User: The target is a NifB/NifX family molybdenum-iron cluster-binding protein from Cetobacterium sp.

Target sequence: MKSLRIACPTNDGIILDSQFYGCKNFKVFVVENNKLVDTYLLTPPVYEHGKMPEFLVAEKINIVISGPIGEATLNFLKQHKVELFYGLEGVMVDLIRLYLIHDLKSIGEPYNHKNYKEYIK

Starting nanobody sequence: EVQLVESGGGVVQPGGSLRLSCAASGFIDDLDDLYWYRQAAGIERELIASIILEDVKEYVDSVKGRFTISRDNSENTMYLQMNSLRAEDTGLYYCAKYKPGLDARVNREDIKFYWGQGTLVTVSS

A model of the two together, with the target as the first chain:
Amino acid sequence: MKSLRIACPTNDGIILDSQFYGCKNFKVFVVENNKLVDTYLLTPPVYEHGKMPEFLVAEKINIVISGPIGEATLNFLKQHKVELFYGLEGVMVDLIRLYLIHDLKSIGEPYNHKNYKEYIK
Amino acid sequence: EVQLVESGGGVVQPGGSLRLSCAASGFIDDLDDLYWYRQAAGIERELIASIILEDVKEYVDSVKGRFTISRDNSENTMYLQMNSLRAEDTGLYYCAKYKPGLDARVNREDIKFYWGQGTLVTVSS
């Protein structure tokens, strides 16, 4: 039996935050046998540019659901076998419901060096 | 149209207990996501407890082990049992309800929570 840890950036514990690097917390949803069994919050360490994906890997996160994401973060998470659903928005619990019925899909494309500032404030 | 009405607030000494109730004029069922918030003076409203995805209960660290959220769907009511109360627990307590849409790809403008008016809890020595 495997526990899956799904991390979602959030400021209020309810809504998915569009700011992956600027979020107040990650809410982690723990799924076992395709059922939610627990949740907890992770407070990211004091901001250090480029270190958020490493923090999530160190916390044993298996899946990330986020809004807009950069190409570098996508590649890093993929390299560490962390599944990523990006370009999403809305109530986090609704996104988890979509995940549990295997209907969650990324929207749009990762941002790059040319348009990065439109997504990170 | 759903209205939520909190009750059970009052003045209590540190170490005491209170049970808050939140009665809904409409239905509460297992599909609803249910929440308790509190707001101290001069501070933003804080989520402190929730029941989500039918039966998963969540608590902010400052209330874990002391507060218990529950629901009674037959009475259309949710509860917050508060034990070992501290001065820091003083504030307005709000219940809230979110019913997920049939299409979970809800855009942000259609997201609607239902809120109560609040019940005051004062913990004073």
């Amino acid at each position: 039996m495997k526990s899956l840890r799904i991390a979602c950036p959030t400021n209020d514990g309810i809504i998915l935050d569009s700011q992956f690097y600027g979020c107040k917390n990650f809410k982690v949803f723990v799924v076992e046998n395709n059922k939610l069994v627990d949740t907890y919050l992770l407070t990211p360490p004091v901001y250090e540019h480029g270190k958020m994906p490493e923090f999530l890997v160190a916390e044993k996160i298996n899946i990330v659901i986020s809004g807009p994401i950069g190409e570098a973060t996508l590649n890093f998470l993929k390299q560490h076998k962390v599944e990523l659903f990006y370009g999403l928005e809305g109530v986090m619990v609704d996104l988890i419901r979509l995940y549990l019925i295997h209907d969650l899909k990324s929207i749009g494309e990762p941002y790059n060096h040319k348009n990065y500032k439109e997504y990170i404030k | 149209e759903v209205q939520l009405v909190e009750s059970g607030g009052g003045v209590v000494q540190p170490g005491g207990s209170l049970r808050l109730s939140c009665a809904a004029s409409g239905f509460i069922d297992d599909l609803d996501d249910l929440y308790w918030y509190r707001q101290a003076a001069g501070i933003e409203r804080e989520l402190i407890a929730s029941i989500i995805l039918e039966d998963v209960k969540e608590y902010v660290d400052s209330v874990k082990g002391r507060f218990t959220i529950s629901r009674d769907n037959s009475e259309n009511t949710m509860y917050l049992q508060m034990n070992s109360l501290r001065a820091e627990d003083t504030g307005l307590y709000y219940c809230a309800k979110y019913k997920p849409g049939l299409d979970a790809r809800v855009n942000r403008e259609d997201i609607k929570f239902y809120w109560g008016q609040g019940t005051l809890v004062t913990v004073s020595s």

Every structure and outcome here reflects a computed prediction of the interface, not a laboratory measurement.

How does a mutant with I52->W, L53->I and D55->Y fare?

Expert: It ranks far lower than the starting design, which remains the parent. In the parent's CDR2, I52 and L53 rest against target L36 and V93, and D55 forms a salt bridge with target K35. The mutant cannot be placed reliably, so crowding by the new aromatic rings is only a guess.

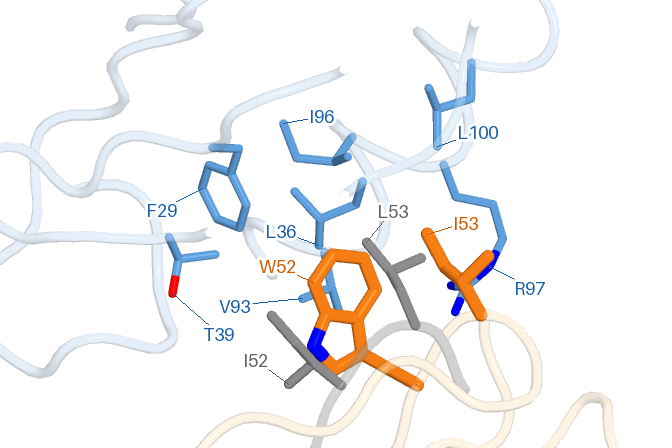
I52->W and L53->I near target L36, V93 and R97, with old side chains gray, new ones orange and target residues blue. Only one of the repeated predictions is pictured each time, with dashes for its possible hydrogen bonds; only those that persist from model to model count as bonds in the text.

User: What about V56->I, Y98->R, G101->N and I111->L?

Expert: This is expected to be a much stronger binder and becomes the parent. In CDR3, R98 replaces tyrosine's hydrogen bond to target D94 with a salt bridge, despite the nearby positive charge of target R97. N101 adds a backbone hydrogen bond to that same aspartate.

I56 reaches target V37, L111 trades target G90 for I15, and the unchanged L102 settles against target R97 and L98. Better CDR3 anchoring may explain the gain, though no substitution is isolated.

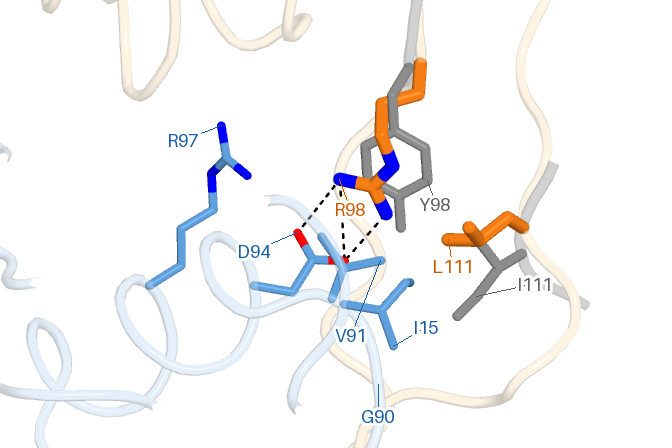
Y98->R and I111->L with target I15, V91, D94 and R97.

User: And N107->D?

Expert: The ranking is about the same, and the parent stays. N107 in CDR3 only grazes target E89 and G90. Aspartate hardly reaches that glutamate either, perhaps leaving too little contact for its charge to matter.

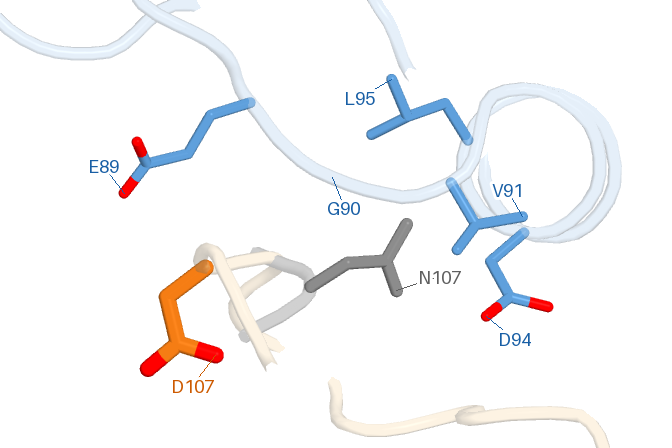
N107->D beside target E89 and G90.

User: What happens with L53->E, E58->Q and N101->K?

Expert: The combination is computed to be very unfavorable and is dropped. In the parent, L53 covers target L36 and V93, E58 pairs with target K27 and hydrogen-bonds to target T39, and N101 bonds to target D94. All three positions change charge, and without a dependable modelled complex their effects cannot be separated.

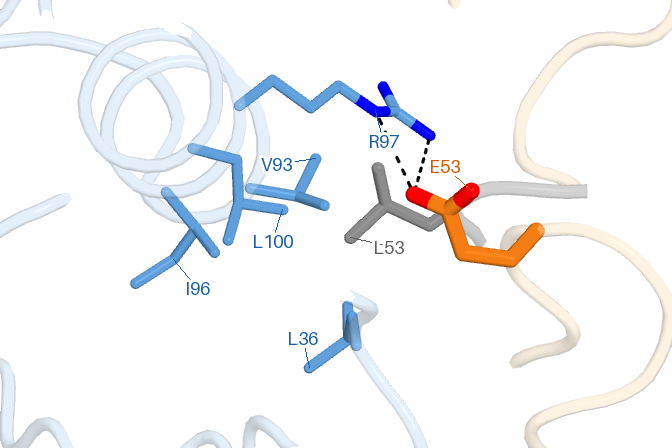
L53->E among target L36, V93 and R97.

User: How does N107->Y compare?

Expert: It ranks level with the parent, which is kept. Tyrosine lies against target E89, which asparagine only brushes, but this extra contact brings no predicted benefit.

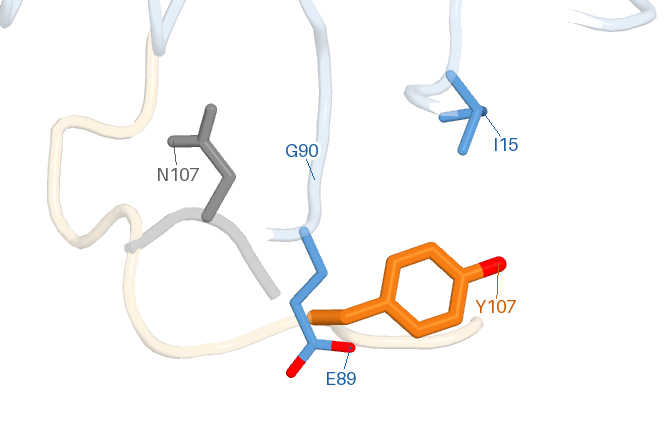
N107->Y near target E89 and G90, with the old binder overlaid on the new pose.

User: What about D33->W, Y35->M, I52->S and I56->W?

Expert: This is a far poorer predicted binder, so the parent stands. It removes the CDR1 carboxylate that pairs with target R97 and replaces both isoleucines touching target L36, one with a small polar group and one with a bulky ring. Y35 has little contact to lose. No trustworthy pose emerges to show which change matters.

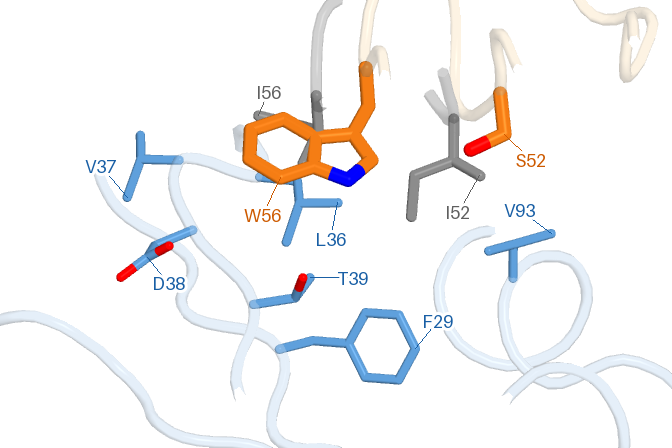
I56->W and I52->S near target L36, V37 and V93.

User: And L31->W, I52->T, D103->E and E109->R?

Expert: Predicted binding is essentially unchanged, and none is kept. Position 31 loses its backbone hydrogen bond to target R97, and positions 52 and 53 largely release target L36 and V93. A new salt bridge from binder E54 to target R97 may compensate. Positions 103 and 109 make no lasting contact before or after.

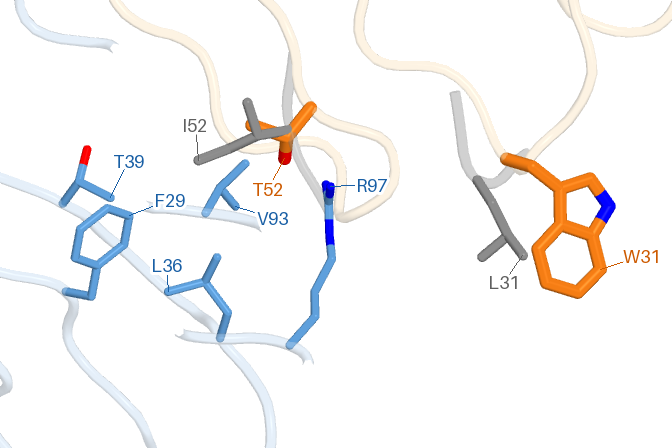
I52->T and L31->W with target L36, V93 and R97.

User: What do L53->N, D55->S and E109->D do?

Expert: They are computed to be neutral, leaving the parent in place. N53 retains target L36 but loses V93 and R97, and binder L31 loses its backbone hydrogen bond. S55 gives up only a faint contact with target K35, while position 109 stays clear. Leucine at 53 therefore seems dispensable here.

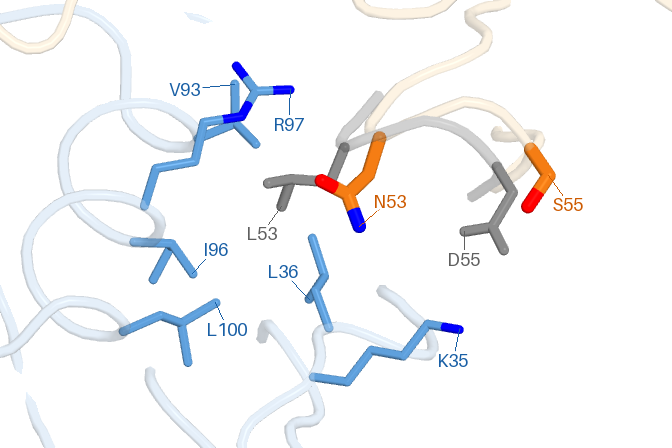
L53->N and D55->S near target K35, L36, V93 and R97.

User: How about R98->I, L102->Y and N107->Y?

Expert: The mutant is expected to be a weaker binder and is set aside. I98 cannot form arginine's salt bridge with target D94, and Y102 loses leucine's packing against target D94, R97 and L98. Since N107->Y is neutral alone, those losses are the likelier causes.

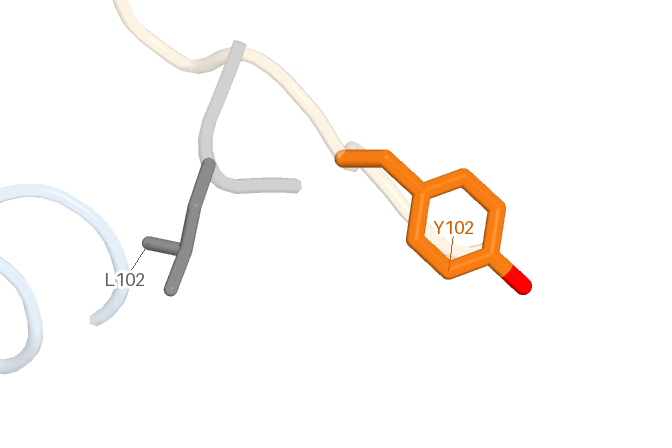
L102->Y, with the old binder overlaid on the new pose and no target residue near enough to draw.

User: What about I56->V, N107->P and L111->I?

Expert: This ranks higher and becomes the parent. V56 keeps target L36 but releases V37, I111 adds target G90 to I15 and V91, and P107 only skims target E89. Elsewhere, binder A104 gains a backbone hydrogen bond with target E89, L53 reaches target L100, and D55 pairs with target K35. Proline may help shape CDR3, but the credit belongs to the set.

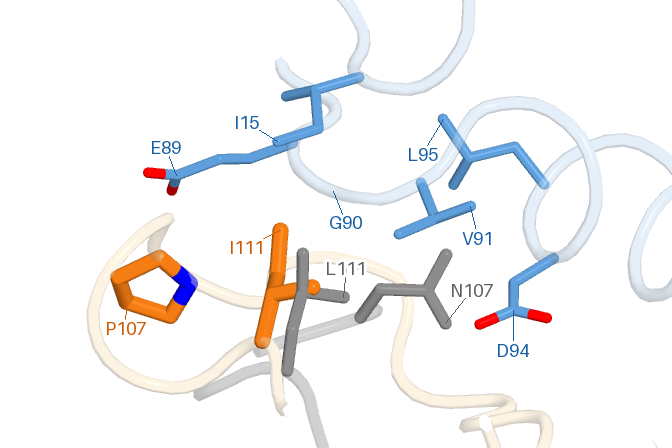
L111->I and N107->P with target I15, E89, G90 and V91.

User: And V106->S?

Expert: No real change is predicted, so valine stays. Both residues make the same main-chain hydrogen bond with target E89, which probably explains why the swap matters little.

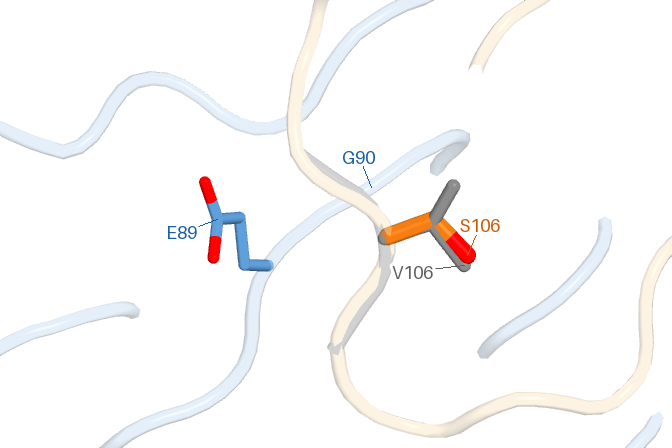
V106->S beside target E89 and G90.

User: What does L53->E do alone?

Expert: It ranks alongside the parent and is not adopted. Glutamate keeps contact with target L36 and gains a salt bridge to target R97, perhaps offsetting lost packing on target V93 and L100 and lost bonds from binder L31 and D55. This points toward E58->Q or N101->K in the earlier triple mutant, although its parent differs.

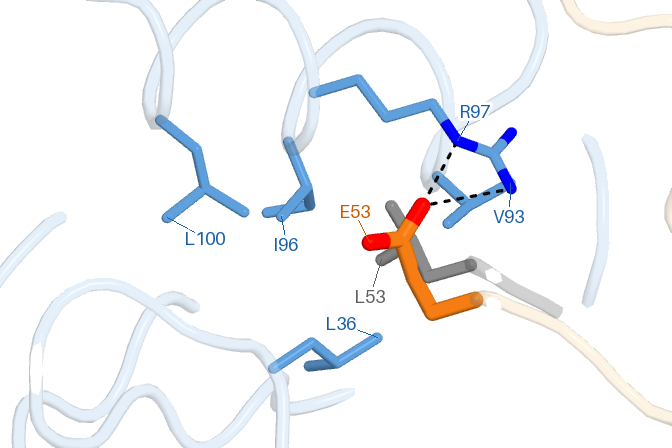
L53->E among target L36, V93, R97 and L100.

User: How do Y35->A, P100->L, L102->Y and A104->S fare?

Expert: The result is a comparable predicted binder, and the parent is retained. Position 35 has no stable contact either way, and S104 preserves the backbone bond to target E89. Binder L100 only brushes target R97, while Y102 keeps that arginine but loses target L98. Binder D32 takes over D33's salt bridge to target R97, possibly cushioning the changes.

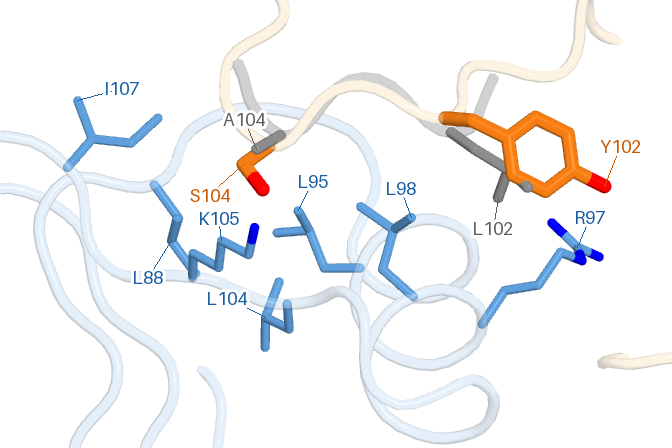
A104->S and L102->Y near target R97, L98 and I107.

User: What about D33->F, Y35->V and V106->P?

Expert: These are computed to be strongly unfavorable and are discarded. F33 touches target I14 but forfeits the salt bridge to target R97. P106 meets target E89 and G90 without the backbone hydrogen bond, consistent with proline lacking an amide hydrogen. V35 makes no steady contact, and binder D55 loses its pairing with target K35. The lost polar bonds may together explain the drop.

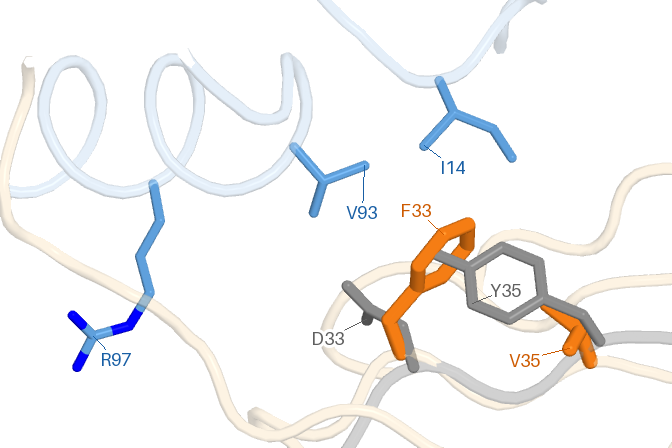
D33->F and Y35->V with target I14, V93 and R97.

User: And L31->G, D33->Y, Y35->K and I52->L?

Expert: The mutant ranks lower, so the parent holds. Y33 exchanges the salt bridge to target R97 for packing and hydrogen bonds at target D94. G31 keeps its backbone bond, and the new lysine reaches target I14. However, L52 sits only loosely against target L36 and V93, and D55 loses its salt bridge. The new contacts apparently fail to cover the losses.

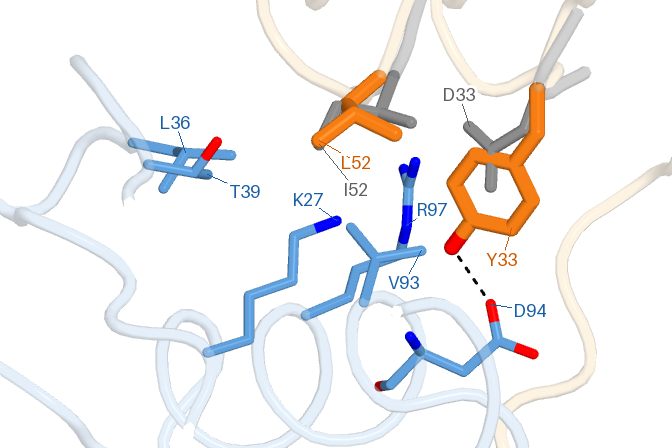
D33->Y and I52->L near target L36, V93, D94 and R97.

User: What happens with E58->H, L102->V and R108->M?

Expert: A much weaker binder is expected, and none carries forward. In the parent, E58 bonds to target K27 and T39, L102 lies against target R97 and L98, and R108 touches target I15. The mutant's placement is too uncertain to interpret. Both mutants replacing E58 fall sharply, which suggests, without proving, that its carboxylate matters.

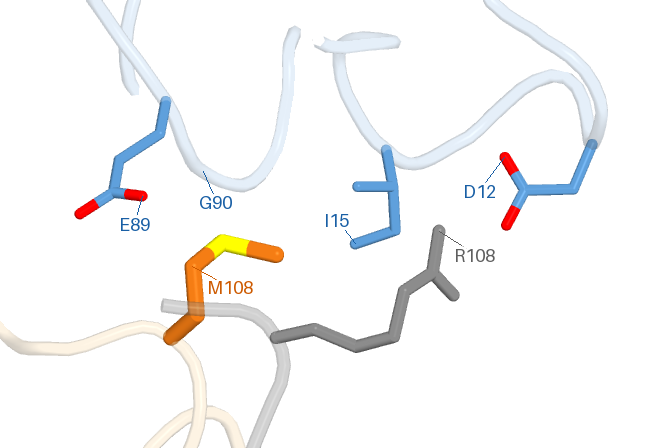
R108->M near target D12, I15 and E89.

User: How does A104->P compare?

Expert: It is a better predicted binder and becomes the parent. Proline keeps the backbone hydrogen bond with target E89, as its carbonyl can still accept one, and adds packing against target L98 and I107. Its ring probably suits this hydrophobic patch and may also steady CDR3.

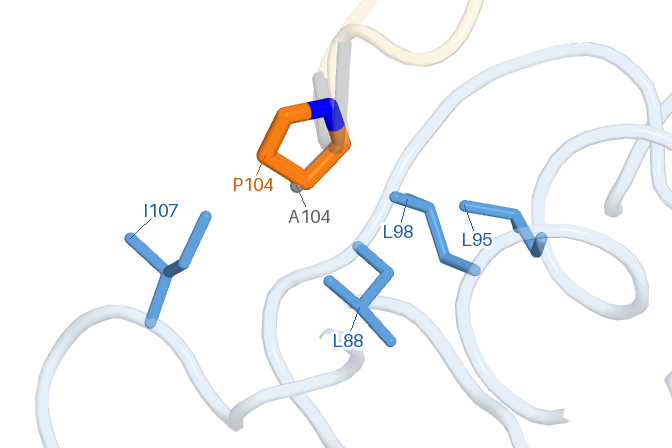
A104->P among target L88, L95, L98 and I107.

User: And L31->D?

Expert: It is computed to be neutral, so leucine stays. L31 scarcely meets target R97 in this parent, whereas D31 makes a backbone hydrogen bond to it. The contacts do not explain why that brings no gain.

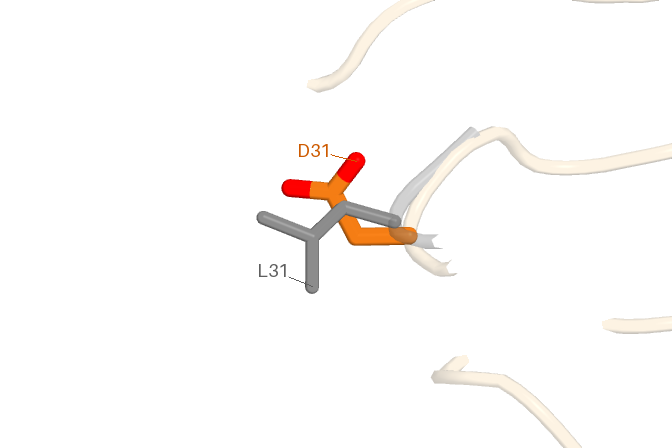
L31->D, with no target residue near enough to draw.

User: Which design ranks highest overall?

Expert: The A104->P mutant does, ranking far above the start with a confidently predicted interface. It carries Y98->R, G101->N, A104->P and N107->P, all in CDR3, with positions 56 and 111 back at their starting residues.

Its sequence: EVQLVESGGGVVQPGGSLRLSCAASGFIDDLDDLYWYRQAAGIERELIASIILEDVKEYVDSVKGRFTISRDNSENTMYLQMNSLRAEDTGLYYCAKRKPNLDPRVPREDIKFYWGQGTLVTVSS

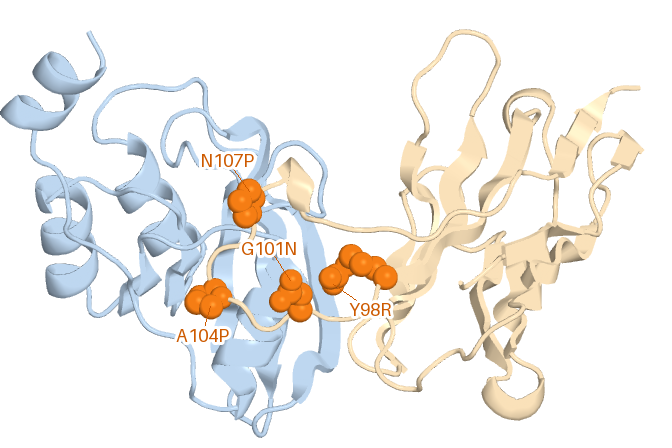
The whole final complex, with the target pale blue, the binder pale orange and side chains that differ from the start as orange spheres.

User: What does this target want from a binder?

Expert: The predictions favor a CDR3 that meets target D94 with R98 and N101, offers backbone bonds to target E89 from positions 104 and 106, and sets proline 104 against target L98 and I107. That proline is the only gain isolated by a single substitution.

Around this, the favored design places hydrophobic I52 and V56 on target L36, I111 on target I15 and V91, and L47 and F113 on target I14. Acidic D33 and E58 pair with target R97 and K27, respectively, and R108 with target D12.

Binder positions 31, 53 and 107 tolerate varied side chains. The predictions disfavor combinations that put aromatics at 33, replace E58, put isoleucine at 98, add tryptophan to CDR2 or place proline at 106.